Tuning a minibinder against a Nocardiopsis DUF3291 protein

The starting design is a 67-residue minibinder that lays its strands and loops against a largely helical patch on the target, a DUF3291 domain-containing protein from Nocardiopsis. Nothing here was measured: every structure and every effect on binding comes from a model.

Target sequence, possibly one domain of the protein: MSTLLRRRSSSDHSRPAQNRFRAERPSRAAGPVLVEYRVITGEPAHLKVLARALRERIEDHMGHLGEVHFRHEEDRIRWVHLWHDATDLRSFVERTHDDLLAYRRESGTFPTVERTLWWSTAGTETTLDEAAGRAVHLREHGPRPHAFTLASPVPA

Starting binder: GPPRYDVTIYVRSPDGTTVERIDLPDIMKVDYDPKKRMVYVIDVDDNVTEVALTDPNLSIEIERRPR

This is the structural model for those sequences.
Amino acid sequence: MSTLLRRRSSSDHSRPAQNRFRAERPSRAAGPVLVEYRVITGEPAHLKVLARALRERIEDHMGHLGEVHFRHEEDRIRWVHLWHDATDLRSFVERTHDDLLAYRRESGTFPTVERTLWWSTAGTETTLDEAAGRAVHLREHGPRPHAFTLASPVPA
Amino acid sequence: GPPRYDVTIYVRSPDGTTVERIDLPDIMKVDYDPKKRMVYVIDVDDNVTEVALTDPNLSIEIERRPR
């Protein structure tokens, strides 16, 4: 169990969604989840502060289903998160714009953020290699069902 | 959700006669830094455009969209 998907609001026990992202009503009836691969590049010390802020804010955010991967390299963070849908992810992104502005104020520049999205019924099995391949596909072909952006969303 | 702002950048030629209009799509956040005299425009995917208000060949028009 190297990657554990957990619901942030103790969802294992109640409410709007399910632990294992199909928690309440039969997990079988649950549709695919939105996978977000995000790569953030910047100055190491400021990236560390930014990553901490983002991970704290995402903990209980509506529609966040779990973190599959988090990798902090010196000047780069790569992570894979699961979302119920694009509306919930967009809400989180909007909520965190002030964190990008704070990063700019402290470091003198903005970090670079690259986001790649796709729908999956096996989101918890996503590897960083698969995510990187989808990011390449997005870069080479533009938004497609295989890999898209919030600006050009694809329905489930 | 829908974009929050309509943002247009107008670029003038140093020769004084040409105007280019750039419409920035999907803008969710606009912030002004008065010390640096910069405007930061952030779209839905966290792409940032930085606009220097000190550049005499640039002007920026920002209109908040109704909810």
């Amino acid at each position: 169990m190297s990657t554990l998907l957990r619901r942030r609001s103790s969802s294992d026990h109640s409410r709007p969604a399910q632990n294992r992202f199909r928690a309440e009503r039969p997990s079988r009836a649950a549709g695919p989840v939105l996978v977000e691969y995000r790569v953030i590049t910047g100055e190491p010390a400021h990236l560390k502060v930014l990553a901490r802020a983002l991970r704290e804010r995402i903990e209980d955010h509506m529609g966040h289903l779990g973190e599959v991967h988090f990798r902090h390299e010196e000047d780069r963070i790569r992570w894979v998160h699961l979302w119920h849908d694009a509306t919930d992810l967009r809400s989180f992104v909007e909520r965190t714009h002030d964190d990008l502005l704070a990063y700019r104020r402290e470091s003198g520049t903005f970090p670079t953020v690259e986001r790649t999205l796709w729908w999956s019924t096996a989101g918890t099995e996503t590897t960083l290699d698969e995510a990187a391949g989808r990011a390449v596909h997005l870069r080479e072909h533009g938004p497609r069902p295989h890999a898209f952006t919030l600006a050009s969303p694809v329905p489930a | 959700g829908p974009p929050r702002y309509d943002v247009t950048i107008y670029v003038r030629s140093p020769d004084g006669t040409t105007v280019e209009r750039i419409d920035l799509p999907d803008i969710m956040k606009v912030d002004y830094d008065p010390k640096k005299r910069m405007v930061y425009v952030i779209d839905v995917d966290d792409n940032v455009t930085e606009v220097a208000l000190t550049d005499p060949n640039l002007s920026i028009e920002i209109e908040r969209r109704p909810r």

Residues numbered 90 and above belong to the target; lower numbers belong to the binder unless stated otherwise. At the center, binder residues Met28, Tyr40, Ile42 and Val48 cover a surface formed by His97, Leu101, Phe110 and their neighbors. Around them, Arg4, Lys29, Asp46 and Glu50 form salt bridges, while the loop carrying Val44 and Asp45 meets Leu150 and Ala151. Each round mutates the working design, the best so far, and is compared with it.

Round 1. Should you prioritize Met28→Pro/Val44→Glu when choosing binders to make? Met28 rests on Glu94 and His97, and Val44 on Arg90, Leu150 and Ala151. Prediction: No particular reason; binding is about the same, so the starting design stays. Pro28 keeps both contacts. Glu44 gains a salt bridge with Arg90 and a hydrogen bond to the Ala151 backbone, but lies near the negative Glu94, so attraction and repulsion may cancel.

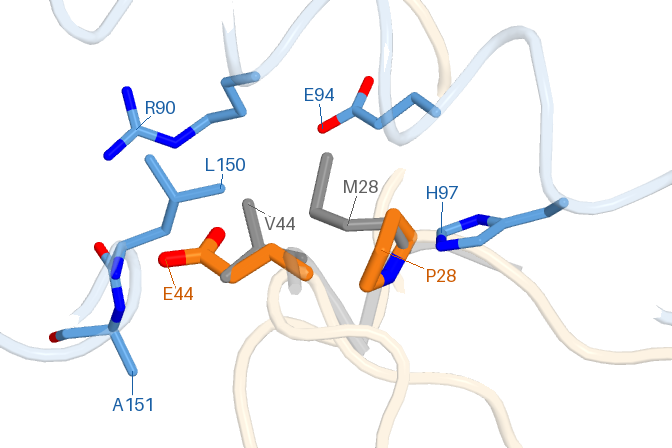
Met28→Pro/Val44→Glu near Arg90, Glu94, His97, Leu150 and Ala151, with the old binder overlaid on the new pose, old side chains gray, new ones orange and target residues blue. Each close-up shows one of several predicted models, with close polar atoms joined by dashes; the text follows the consensus of the predictions, so the two can differ.

Round 2. What does Lys29→Arg/Lys36→Glu do to affinity? Lys29 lies against His97 and Leu101 and pairs with Asp98, while Lys36 sits near the similarly charged Arg104. Prediction: It raises it, and this becomes the working design. The pose shifts, with Arg29 keeping His97 and Asp98 but leaving Leu101, and Glu36 finding no lasting partner. Relief of repulsion at Arg104 is a plausible reason, though either mutation could be responsible.

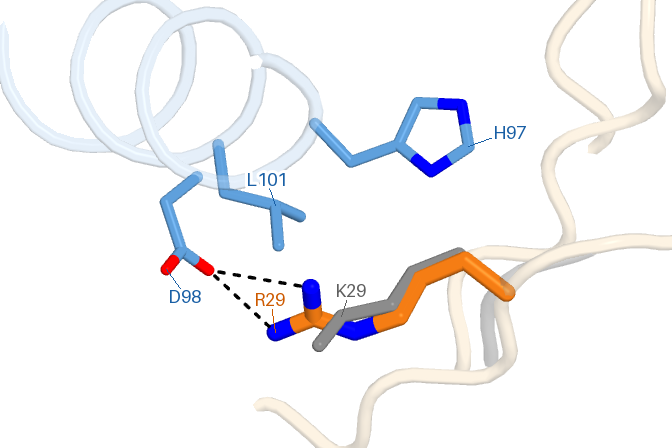
Lys29→Arg beside His97, Asp98 and Leu101.

Round 3. How would binding shift with Arg4→Glu/Asp46→Gly? Arg4 forms a salt bridge with Glu94. Asp46 forms one with Arg115, hydrogen-bonds to His97 and touches Leu100 and Val113. Prediction: It would probably weaken sharply, so the pair is dropped. The binder moves, Glu4 has no stable contact, and Gly46 only grazes Val93, Leu100 and Arg115. Losing side-chain contacts at two separate sites likely explains the fall.

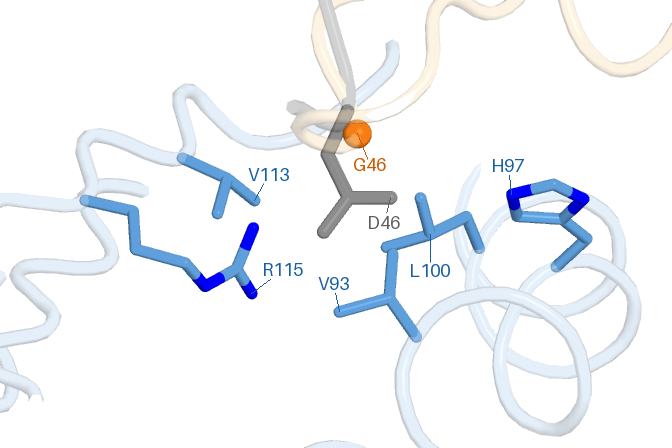
Asp46→Gly among Val93, His97, Leu100, Val113 and Arg115.

Round 4. Does Arg29→Glu/Thr49→Ile deserve priority? Arg29 leans on His97 and pairs with Asp98, whereas Thr49 has no regular contact with the target. Prediction: No; binding falls steeply, and the working design stays. The model cannot place this variant reliably. Putting an acid opposite Asp98 would turn attraction into repulsion, making Glu29 the likelier cause, although Ile49 is not cleared.

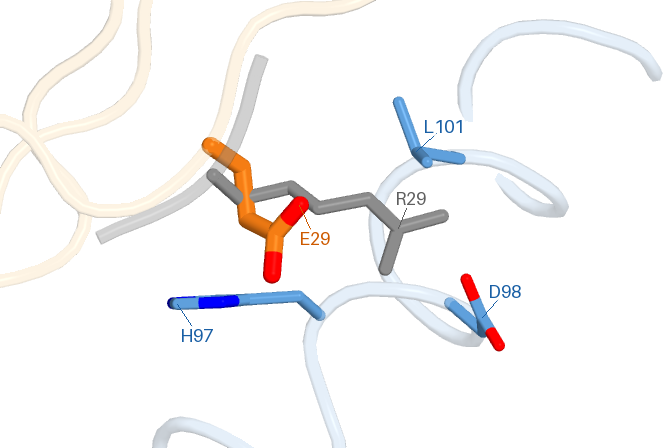
Arg29→Glu with His97, Asp98 and Leu101.

Round 5. What happens to affinity with Arg4→Tyr/Asp43→Ile? Arg4 is paired with Glu94, and Asp43, at the end of a strand, just brushes His97. Prediction: It drops greatly, and both mutations are discarded. No dependable pose emerges. Tyrosine cannot form the salt bridge, and isoleucine may disturb the turn into the Val44 loop, since aspartate often stabilizes such turns with hydrogen bonds.

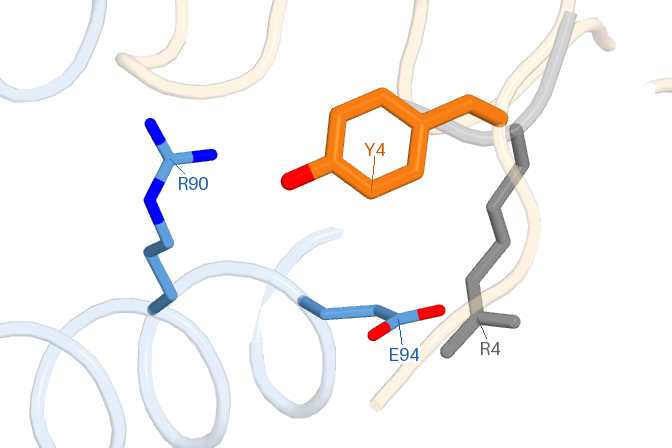
Arg4→Tyr near Arg90 and Glu94, with the variant laid onto the earlier pose.

Round 6. How would binding respond to Asp31→Glu/Asp46→Ser? In the working design, Asp31 touches Leu101 and pairs with Arg105, while Asp46 contacts His97, Leu100, Val113 and Arg115. Prediction: It would probably strengthen, and both mutations are carried forward. Glu31 keeps only Leu101, Ser46 keeps only Val113, and Asp26 now reaches Ala151. Two salt bridges disappear, so the contacts do not readily explain the gain. Perhaps a small, neutral serine is easier to bury beside nonpolar residues than a charged aspartate.

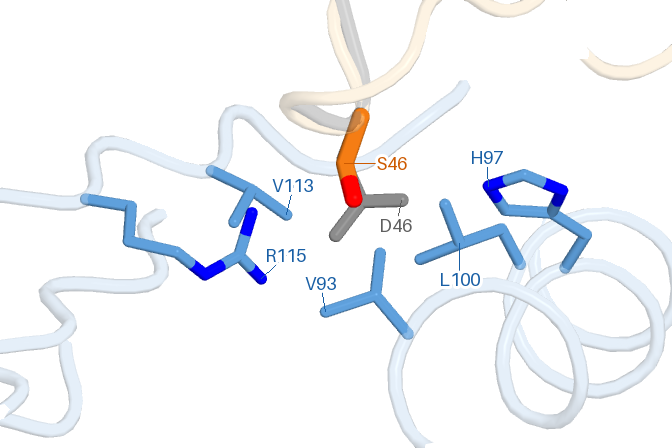
Asp46→Ser among Val93, His97, Leu100, Val113 and Arg115.

Round 7. Should Arg29→Asp/Asp45→Glu move up your queue? Arg29 contacts His97 and Asp98. Asp45 touches Thr149 and Leu150, hydrogen-bonds to the backbone of Leu150 and Ala151, and bonds to Arg115 through its own backbone. Prediction: No; binding falls a long way, so neither is kept. Glu45 preserves the bonds to Leu150 and Ala151 and forms a salt bridge with Arg115. Asp29 still touches His97 but loses Asp98, and Ile42 slips off Leu101. As in round 4, suspicion falls on an acid at position 29.

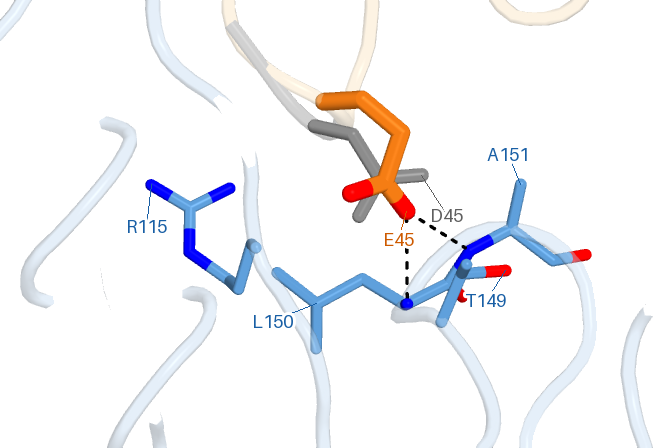
Asp45→Glu beside Arg115, Thr149, Leu150 and Ala151.

Round 8. What does Met28→Pro/Ser46→Gly do to affinity? Met28 now rests on Glu94, and Ser46 on Val113. Prediction: It lowers it, and the working design is retained. Pro28 touches Glu94 and His97, but Gly46 makes only glancing contact with Leu100, Arg115 and the target's Ser10. The Gly1 bond to Arg90 and the Asp26 contact with Ala151 also go. Pro28 was tolerated in round 1, so glycine is the likelier culprit, perhaps leaving a gap or loosening the strand.

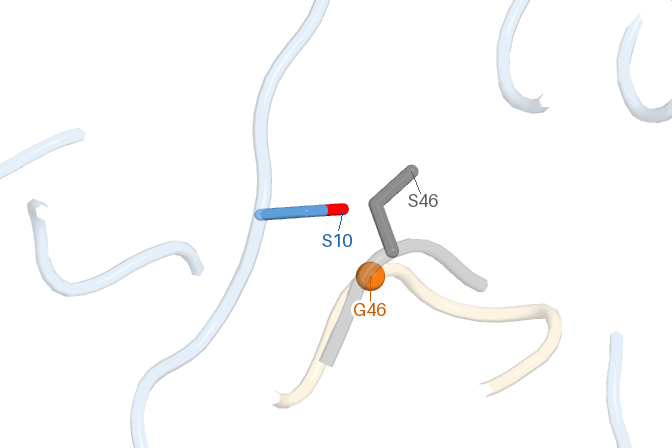
Ser46→Gly with the target's Ser10, the old binder overlaid on the new pose.

Round 9. How would binding shift if the binder took on Arg4→Lys/Glu50→Ser? Arg4 pairs with Glu94, while Glu50 pairs with Arg104 and lies against Phe110. Prediction: It would probably not shift, so the working design stands. Lys4 preserves the positive charge and the salt bridge. Ser50 gives up Arg104 and scarcely reaches Phe110, suggesting that this charge pair contributes little.

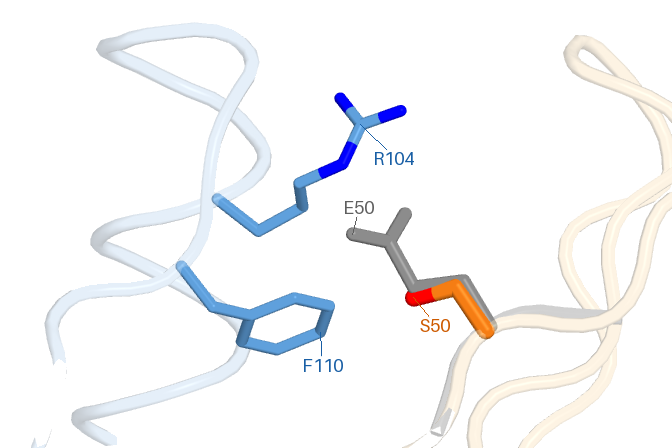
Glu50→Ser next to Arg104 and Phe110.

Round 10. Is Gly1→Val/Ile42→Arg worth prioritizing? The Gly1 backbone hydrogen-bonds to Arg90 and Glu94, and Ile42 sits against His97 and Leu101. Prediction: No; binding falls sharply, and the pair is set aside. Val1 touches Arg90, while Arg42 leaves Leu101 and bonds with Glu94 and His97. The pose changes, Arg4 and Arg29 lose their salt bridges, and Tyr40 loses Leu101. A long, charged side chain in the center probably costs more than its new bonds return.

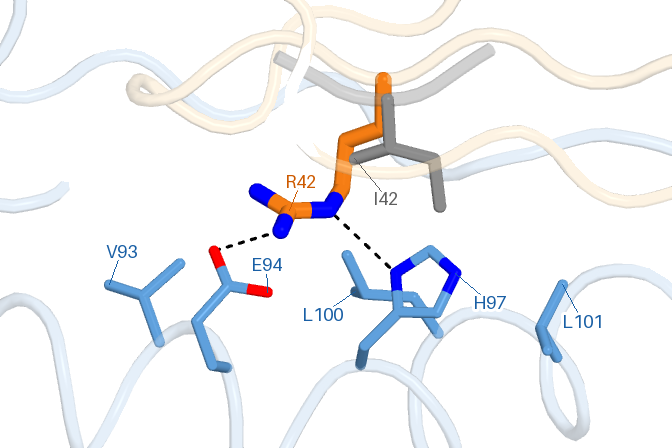
Ile42→Arg among Val93, Glu94, His97, Leu100 and Leu101.

Round 11. What would Asp43→Tyr/Glu50→Asp do to affinity? Asp43 lightly touches His97, and Glu50 contacts Arg104 and Phe110. Prediction: It would lower it greatly, so the working design holds. The model finds no convincing placement. Since position 50 tolerated serine, and round 5 also lost Asp43, a bulky replacement at 43 is the stronger suspect, though it is never tested alone.

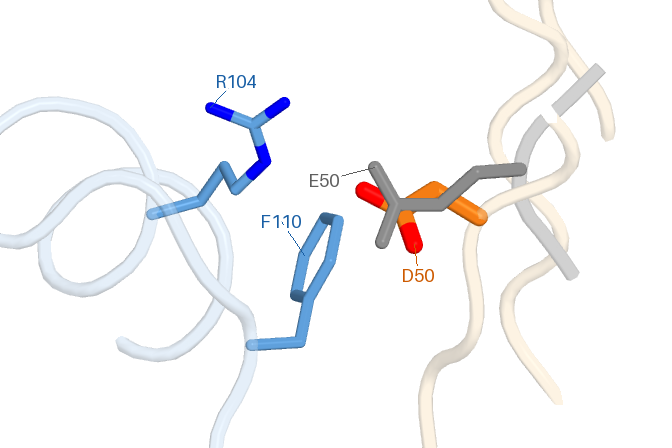
Glu50→Asp near Arg104 and Phe110, with the variant laid onto the earlier pose.

Round 12. Which way would binding move with Arg4→Ser/Glu31→Lys? Arg4 holds its salt bridge to Glu94, and Glu31 rests on Leu101. Prediction: It would likely weaken a great deal, and neither mutation is adopted. Ser4 falls out of contact. Lys31 still touches Leu101, but Ile42 no longer does. The lost salt bridge may matter, as may a positive charge near the target's Arg104 and Arg105.

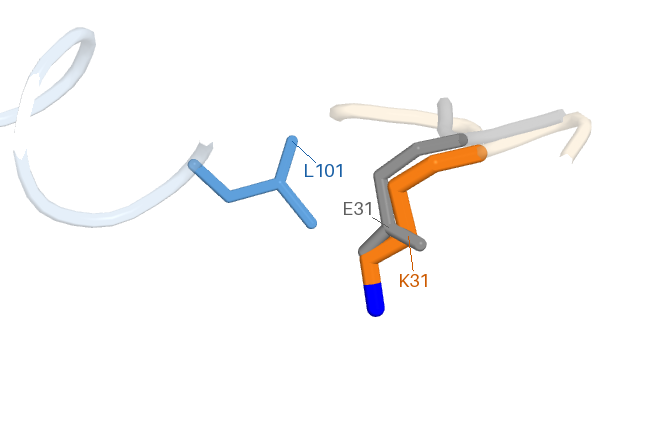
Glu31→Lys beside Leu101.

Round 13. Should you favor Asp26→Ser/Tyr40→Phe? Asp26 touches Ala151, while Tyr40 spans Leu101, Arg104 and Phe110 and hydrogen-bonds to Arg104. Prediction: No particular reason; binding is essentially unchanged, as is the working design. Ser26 only skims Ala151. Phe40 loses the hydrogen bond but keeps all three packing partners, and Glu36 picks up a salt bridge with Arg104. The ring seems to matter more than its hydroxyl, though the new salt bridge may compensate.

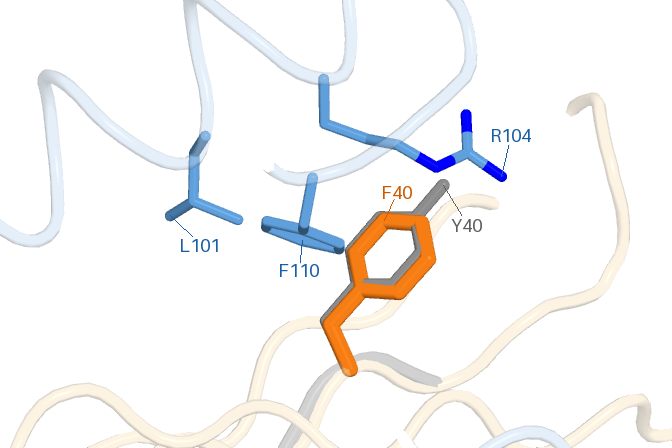
Tyr40→Phe with Leu101, Arg104 and Phe110, the old binder overlaid on the new pose.

Round 14. How does Gly1→Glu/Asp45→Trp affect affinity? Gly1 bonds to Arg90 and Glu94 through its backbone, and Asp45 ties its loop to Arg115 and the stretch from Thr149 to Ala151. Prediction: It lowers it steeply, so both are discarded. No trustworthy pose is found. Tryptophan is probably too large here and cannot accept backbone hydrogen bonds as a carboxylate does, while Glu1 might also repel Glu94.

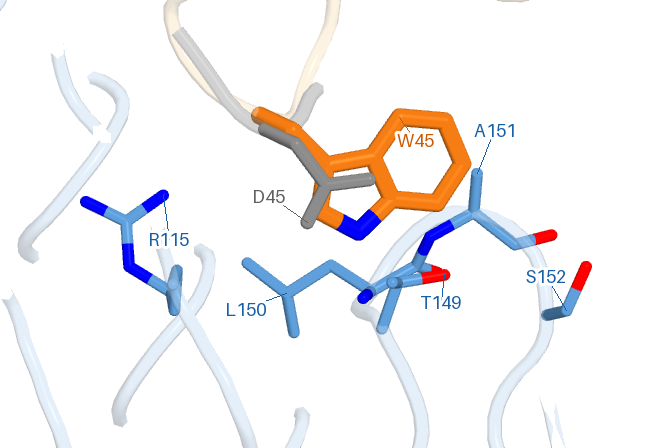
Asp45→Trp near Arg115 and Thr149 to Ser152, with the variant laid onto the earlier pose.

Round 15. How would binding change with Ile42→Asp/Val48→Ala? Ile42 covers His97 and Leu101, and Val48 meets Phe110. Prediction: It would likely weaken severely, and the working design remains. The binder's position becomes uncertain. Aspartate would bring charge into the nonpolar center and alanine would offer Phe110 less surface, so both plausibly contribute.

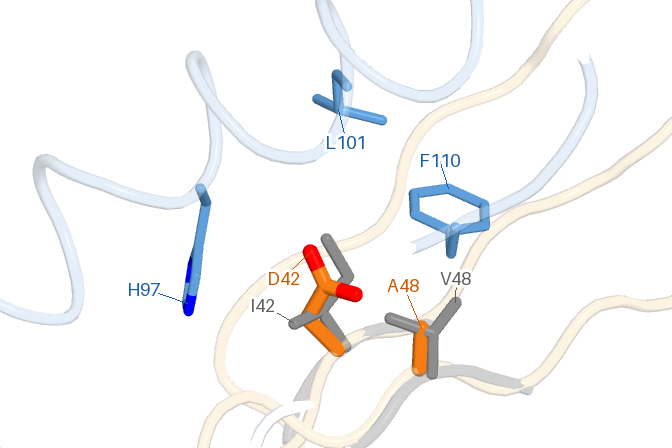
Ile42→Asp/Val48→Ala near His97, Leu101 and Phe110, with the variant laid onto the earlier pose.

Round 16. Should you put Ile60→Val/Arg64→Val ahead of other candidates? Both residues lie on the binder's last strand, without persistent target contacts. Prediction: No particular reason; binding stays about level, and the pair is not kept. Val60 just grazes the target's Thr3, and Val64 remains out of contact, which fits a minor role. Some contacts change elsewhere, including loss of the Arg4 salt bridge, so that bond may not be indispensable.

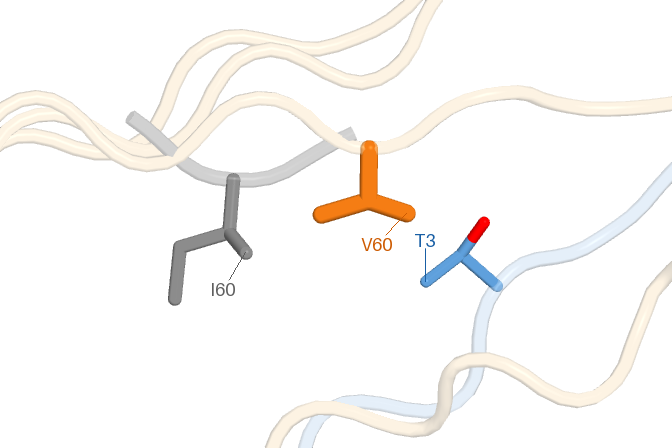
Ile60→Val with the target's Thr3, the old binder overlaid on the new pose.

Round 17. What does Arg29→Lys/Tyr40→Arg do to affinity? Arg29 contacts His97 and Asp98, and Tyr40 lies across Leu101, Arg104 and Phe110. Prediction: It lowers it greatly, and the working design stays. The model settles on no reliable pose. Lys29 paired with Asp98 in the starting design, so Arg40 is the likelier problem: it removes the aromatic ring and brings positive charge toward Arg104.

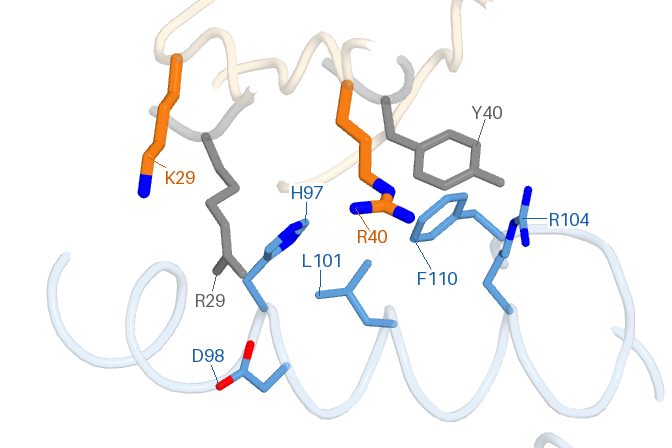
Arg29→Lys/Tyr40→Arg with His97, Asp98, Leu101, Arg104 and Phe110.

The best design overall comes from round 6 and carries Lys29→Arg/Asp31→Glu/Lys36→Glu/Asp46→Ser. It is predicted to bind far better than the start, with a confidently modelled interface.

Final binder: GPPRYDVTIYVRSPDGTTVERIDLPDIMRVEYDPKERMVYVIDVDSNVTEVALTDPNLSIEIERRPR

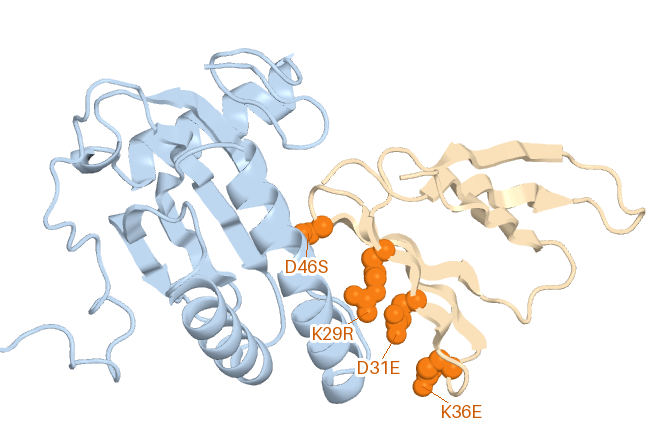
The final complex, with the target pale blue, the binder pale orange and side chains that differ from the start as orange spheres.

What does this target want from a binder? Because mutations came in pairs, each preference is an inference. The predictions favor a nonpolar center over His97, Leu101 and Phe110: an aromatic ring at binder position 40, either tyrosine or phenylalanine, supported by Ile42 and Val48. Around it, they favor a positive residue at 29 facing Asp98, probably another at 4 facing Glu94, and acids at 31 and 36. Near Val113 they favor a small serine at 46, with Asp45 holding the backbone of Leu150 and Ala151, and Asp43 and Gly1 left in place. Positions 26, 28, 44, 50, 60 and 64 appear more forgiving.

The predictions argue against charge at 40 or 42, an acid at 29, bulky residues at 43 or 45, and glycine at 46. They also caution against trading central packing for a new salt bridge.